Our target is the carrier domain of polyketide synthase 2 from Metarhizium anisopliae.

Here is its sequence: DTTLNRVCAIIAEEVGISVQELSSSQDFQELGIDSLSSLTILSRVREELQLDLESDFFDTHPSFYALQKALCGSE

And here is our starting nanobody, numbered straight along the chain: QVQLVESGGGLVQAGGSLRLSCVVSGSDDDDYAMGWYRQAPGKQRELVAAITRSGRPAYVDSVKGRFTISKDNAKKTVYLQMNSLKPEDTADYFCNLREIEESGARVWGQGTQVTVSS

Predicted starting complex, target first:
């Protein structure tokens, strides 16, 4: 399992959507990701995957494409 | 109809501790996340801590290691234990739940003032 796949599973579970819905999204705000869900998702990601993402991560990465670029790394 | 009442604020010296309480009434259901927010003079309201429906805590970086959020479902109460307080923590503190209504503004209580003197 990739880091991207693990993070997506956490997002989907916390928001209450399918991974398909998440992977099709161009705007995470439309999926219902808000400040509470962002904080809880990022805490789970740190705890379960040992990956510390910035608290504004979903503000600066508001789409599946942005998430994919961040977690798969272009550098 | 859900109501949220914050208490426990006060004046405390830097390095001190306070415990805030948020009593939730009007809900039959403990199946939603809760957050503590704060608003300092002249600043926007910001989330500082959250607790998931299953009781998992989460914190912003500025309060990690100093604040602890917890929940007592029997008392319908969410707590925020604030240790090692700094003057920067001075604010009105509010609790609230995850937004439920798409079209409605969140309903906020009166809050509880925390003042940290140096």
């Amino acid at each position: 399992d990739t880091t991207l796949n693990r993070v997506c599973a956490i997002i989907a579970e916390e928001v209450g959507i399918s991974v398909q819905e998440l992977s099709s999204s161009q705007d995470f705000q439309e999926l219902g990701i808000d400040s509470l869900s962002s904080l809880t998702i990022l805490s789970r990601v740190r705890e379960e995957l040992q990956l510390d993402l910035e608290s504004d991560f979903f503000d600066t990465h508001p789409s599946f494409y942005a998430l994919q670029k961040a977690l798969c790394g272009s550098e | 109809q859900v109501q949220l009442v914050e208490s426990g604020g006060g004046l405390v010296q830097a390095g001190g501790s306070l415990r805030l309480s948020c009593v939730v009434s009007g809900s039959d259901d403990d199946d939603y996340a809760m957050g503590w927010y704060r608003q300092a003079p002249g600043k926007q309201r910001e989330l500082v801590a959250a607790i998931t429906r299953s009781g998992r805590p989460a914190y912003v970086d500025s309060v990690k290691g100093r604040f602890t959020i917890s929940k007592d479902n029997a008392k319908k109460t969410v707590y925020l234990q604030m240790n090692s307080l700094k003057p920067e923590d001075t604010a009105d503190y509010f609790c609230n739940l995850r937004e439920i209504e798409e079209s409605g503004a969140r309903v906020w209580g009166q809050g509880t003032q925390v003042t940290v003197s140096s």

Every structure and every effect on binding you'll meet comes from computation, with no experiment behind it.

## D31T

We begin in the binder's CDR1 with D31T, which is predicted to be neutral. The swap removes a negative charge, but neither version can be placed reliably on the target, so we have no contacts to compare. The starting design remains our template, the one we build on.

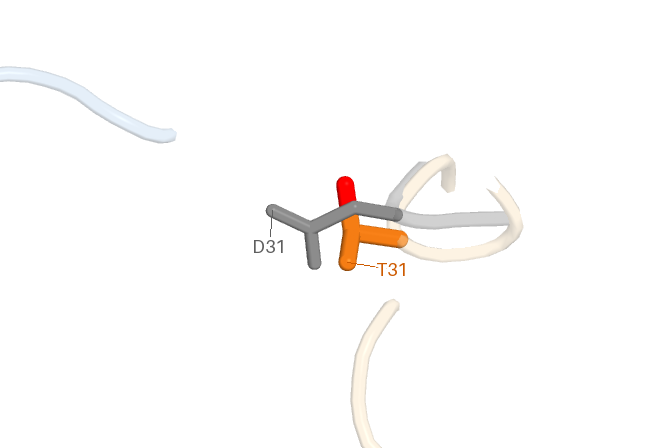
D31T, with the old binder overlaid on the new pose, the old side chain gray and the new orange; target residues, blue in close-ups, are too distant to appear. In every panel, a dashed line is a polar contact in that particular model; the text counts only contacts that most of the models share.

## E101T

With E101T, in CDR3, predicted affinity stays about level. Again an acid becomes threonine, and again the binding mode is unresolved. We keep the template.

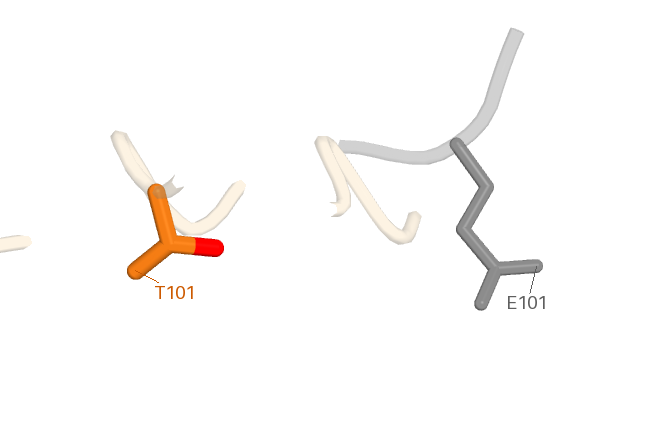
E101T, with the old binder overlaid on the new pose and no target residue in range.

## R53H/R56F

Now two CDR2 swaps together, R53H/R56F. This mutant is predicted to bind more tightly, and we get a credible complex. The binder's F56 lies against S43 and R44 on a target helix, while H53 just grazes the target's E13. The aromatic ring plausibly supplies useful packing, though we can't divide the credit between the swaps. Both go into the template.

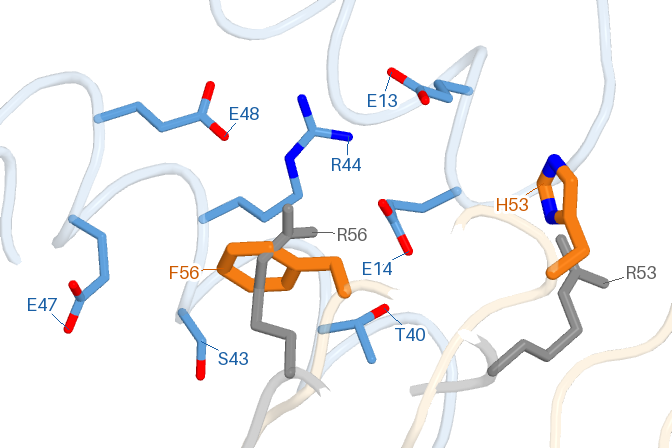
R53H/R56F, with target residues E13, E14, T40, S43, R44, E47 and E48.

## M34L

M34L, in CDR1, is predicted to bind about as well as the template. Methionine and leucine are both hydrophobic, and each only brushes the target's L36. We don't take it forward.

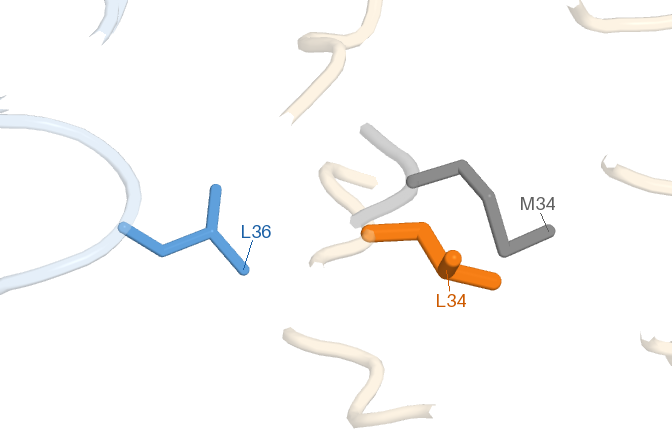
M34L beside the target's L36.

## F56V

Back in CDR2, F56V is predicted to weaken binding. The ring rests on the target's S43 and R44, whereas the valine mutant has no dependable placement. Valine is probably too short to cover that surface. F56 stays.

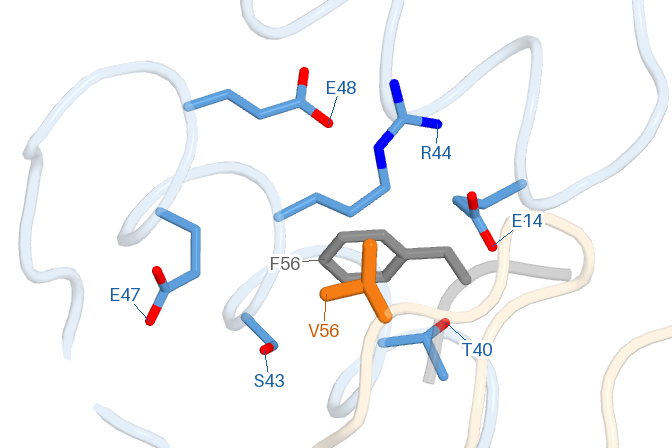
F56V, with target residues including S43, R44 and E47.

## R98W/I100F

What about R98W/I100F, in CDR3? Predicted affinity falls sharply. In the template, R98 makes a salt bridge to the target's D34 and a hydrogen bond to its G32 backbone, while I100 leans on its G16. With both aromatics, the docking becomes uncertain. Losing arginine's polar contacts is a likely cost, but bulk at either position could contribute. We keep neither swap.

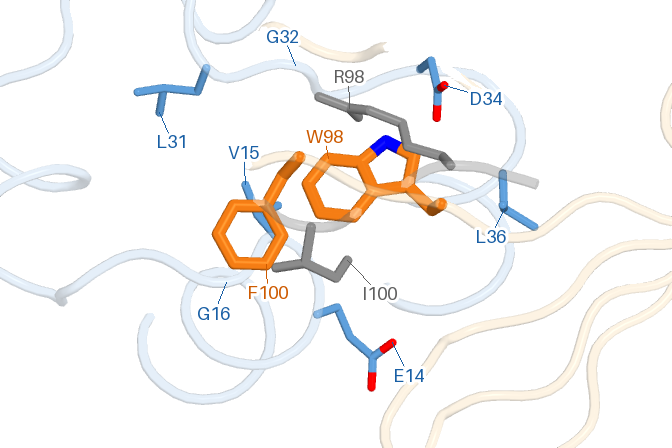
R98W/I100F, with target residues including G16, G32 and D34.

## A50F/A58Q

The CDR2 pair A50F/A58Q is predicted to be strongly deleterious. The binder's A50 sits against the target's L36, and its A58 against the target's L39 and T40. Enlarge both and no convincing complex emerges, perhaps because the helix can no longer come close. This mutant alone can't tell us which swap is responsible, and we drop both.

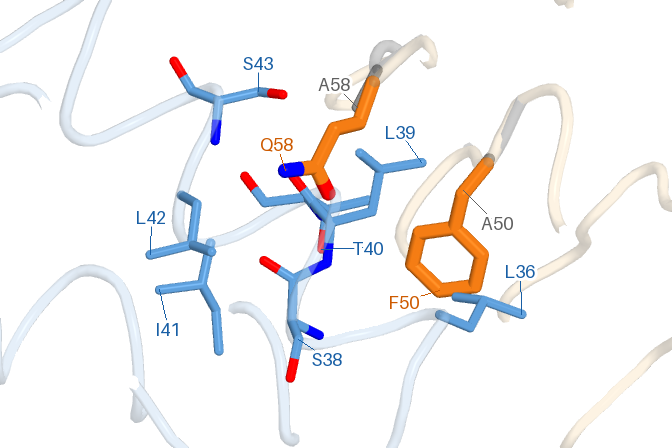
A50F/A58Q overlaid on the template's pose, with target residues including L36, L39 and T40.

## H53T

H53T, also in CDR2, is predicted to bind more weakly. Histidine makes only glancing contact with the target's E13, yet with threonine the nanobody has no settled position. The contacts don't explain that, and H53 stays.

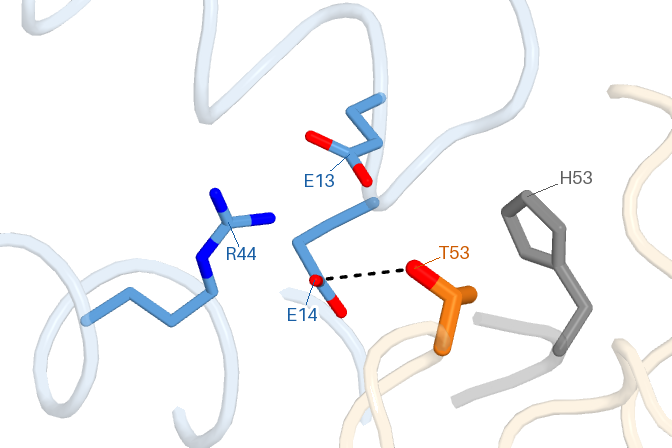
H53T, with the target's E13, E14 and R44.

## A58Q

Now take A58Q alone: it is predicted to bind much worse. So this swap is enough to unsettle the complex. Alanine's methyl group tucks against the target's L39 and T40, where a longer, polar glutamine presumably doesn't fit. We keep A58.

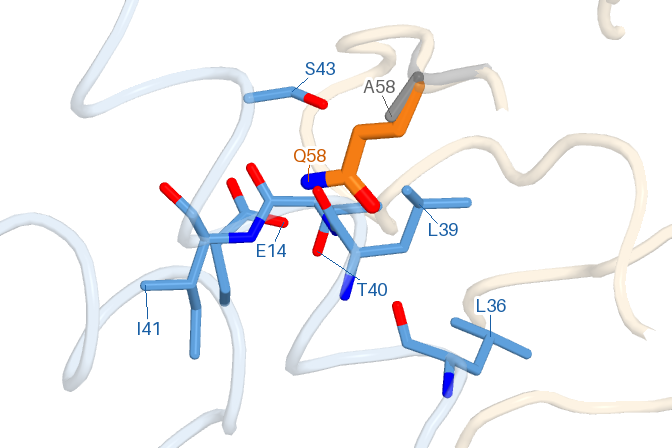
A58Q overlaid on the template's pose, with target residues including L39 and T40.

## A50E

With A50E, predicted affinity falls steeply. Alanine touches the target's L36, while the glutamate mutant can't be docked with confidence. Pressing a larger, charged group against leucine is probably costly, though we can't separate size from charge. The template stands.

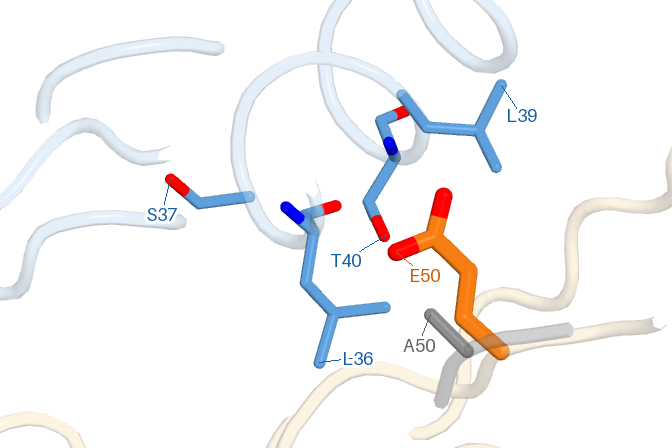
A50E, with the target's L36, S37, L39 and T40.

## Y59P/N96D

Y59P/N96D pairs a CDR2 swap with one in CDR3, and is predicted to be neutral. Both sites have little contact: Y59 skims the target's L39 and S43, and proline only L39; N96 skims its L36, and aspartate holds no lasting contact.

Elsewhere, the binder's S54 gains a hydrogen bond to target E14, and F56 reaches target E47. But the binder's L47 and R98 let go of target S35 and G32, respectively. Those changes may cancel out, and we leave the template alone.

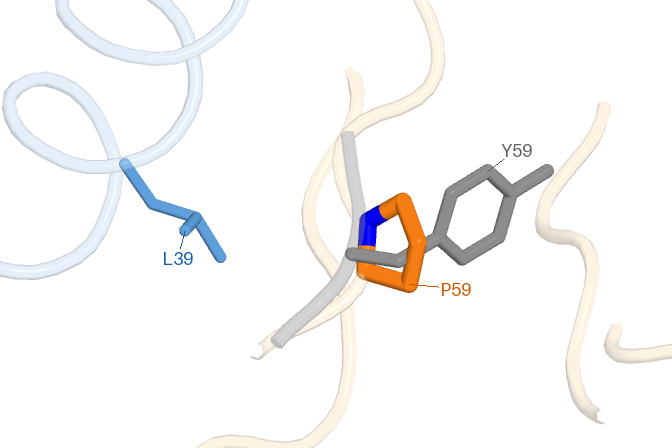
Y59P beside the target's L39.

## T52N

Next is T52N, in CDR2, which is predicted to bind far more tightly. Threonine nestles against the target's E14 and T40. Asparagine preserves that packing and adds a hydrogen bond to E14, probably because its amide reaches farther than threonine's hydroxyl.

The surroundings adjust too. F56 gains contact with target E47, R98 leaves target G32 to hydrogen-bond to the V15 backbone, and A50 loses its packing against target L36. This mutant becomes the template.

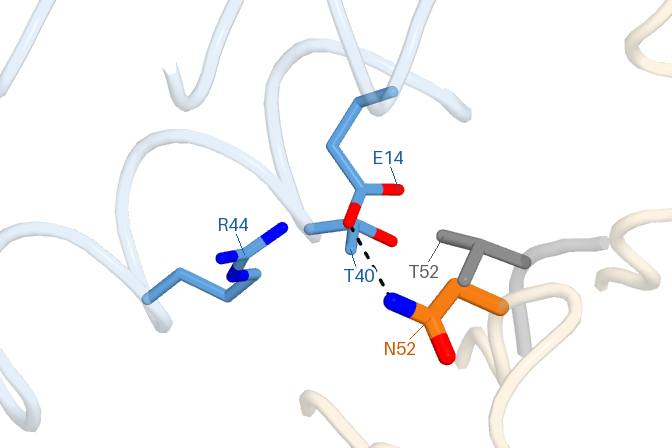
T52N, with the target's E14, T40 and R44.

## M34V

Returning to CDR1, M34V is predicted to be beneficial. Valine, like methionine, hardly touches the target's L36, so direct contact doesn't explain the gain. However, the binder's A50 regains target L36 as its L47 loses it, and R98 recovers its hydrogen bond to the target's G32 backbone. Since leucine is neutral on the earlier template, valine's shorter, beta-branched shape may be acting indirectly. We carry V34 forward.

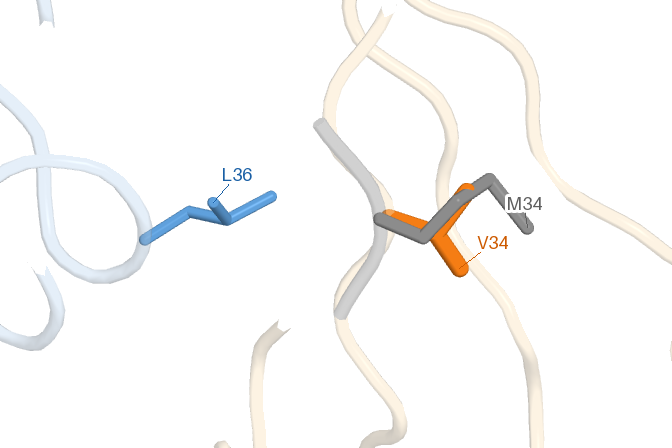
M34V beside the target's L36.

## G35A

Next door, G35A is predicted to weaken binding greatly. Glycine scarcely meets the target's L36; alanine presses against it, and the binder's A58 loses target T40. The extra methyl may wedge the surfaces apart, so a new contact needn't be a gain. We keep glycine.

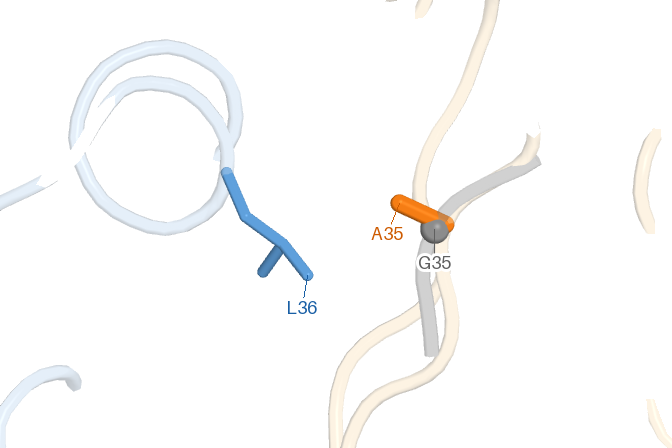
G35A beside the target's L36.

## N96T

For N96T, in CDR3, predicted affinity falls. Both side chains make only marginal contact with the target's L36, so the contacts offer no explanation. N96 stays.

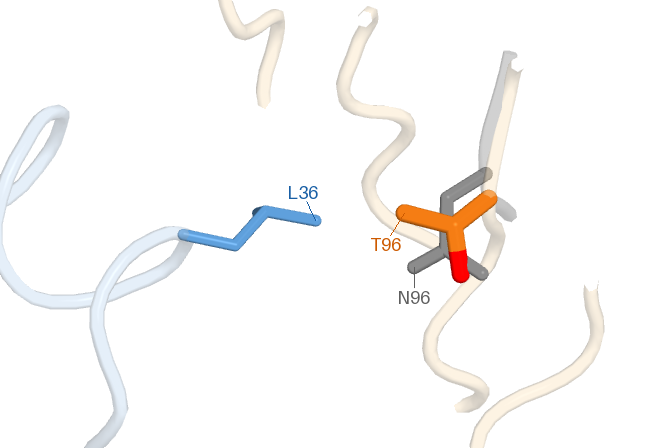
N96T beside the target's L36.

## Y59R/I100L

Y59R/I100L, spanning CDR2 and CDR3, is predicted to bind worse. Position 59 grazes the target's L39 either way. I100 lightly touches the target's E14, V15 and G16, whereas leucine settles against G16, and R98 gains a salt bridge to target D34. These apparent gains don't account for the result, and we can't blame either swap alone. Neither is kept.

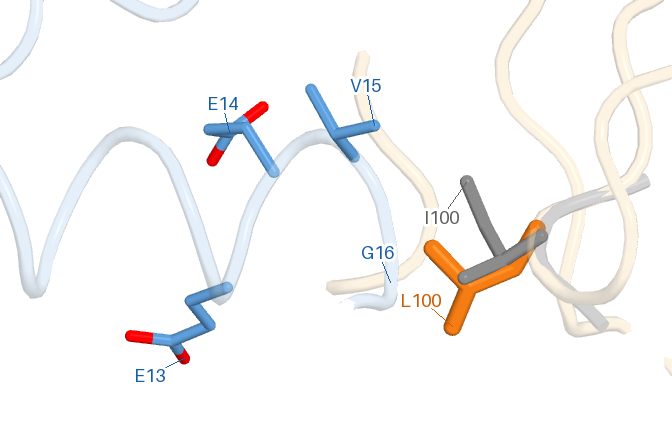
I100L, with the target's E13, E14, V15 and G16.

## F56I

F56I, in CDR2, is predicted to bind much more weakly. Phenylalanine spans the target's S43, R44 and E47, while isoleucine only just reaches R44. Taken with valine, this suggests that hydrophobicity isn't enough and that the broad, flat ring matters. We retain F56.

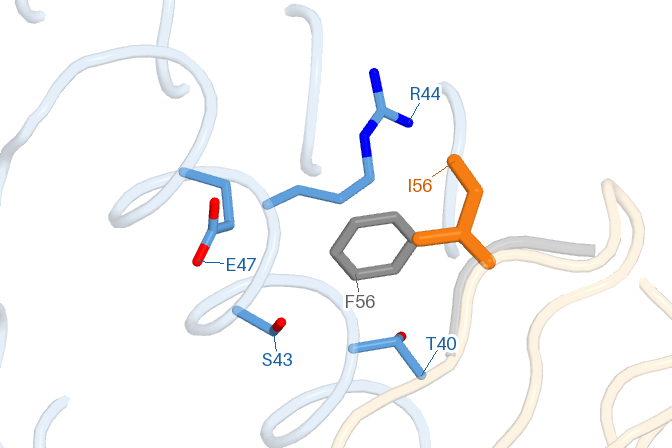
F56I, with the target's T40, S43, R44 and E47.

## The design and its target

Our best design, then, is M34V/T52N/R53H/R56F, predicted to bind far better than the start, with a confidently modelled interface.

Here is its sequence: QVQLVESGGGLVQAGGSLRLSCVVSGSDDDDYAVGWYRQAPGKQRELVAAINHSGFPAYVDSVKGRFTISKDNAKKTVYLQMNSLKPEDTADYFCNLREIEESGARVWGQGTQVTVSS

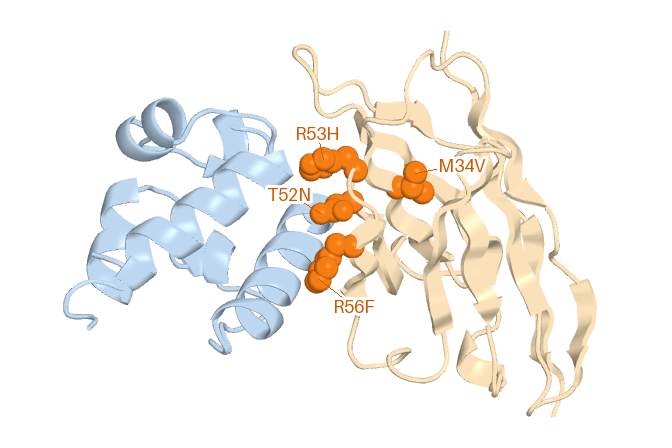
The whole complex, with the target pale blue, the binder pale orange and the M34V/T52N/R53H/R56F side chains as orange spheres.

So what does this target want? In CDR2, the predictions favor an aromatic ring at 56, lying across the target's S43, R44 and E47, and asparagine at 52, hydrogen-bonded to its E14. Facing the target's L36, L39 and T40, they favor very small binder residues: G35, A50 and A58.

In CDR3, they favor keeping R98, which bonds to the target's G32 backbone, while the binder's R106 pairs with target D34. From the framework, Y37 hydrogen-bonds to target S35, L47 rests on target S35 and L39, and K64 sits near the like-charged target R46. No mutant probes R106 or those framework positions.

For less obvious reasons, the predictions also prefer V34, histidine over threonine at 53, and asparagine over threonine at 96. Above all, they warn against crowding the small residues, trading the ring at 56 for a branched aliphatic side chain, or making 98 and 100 aromatic together.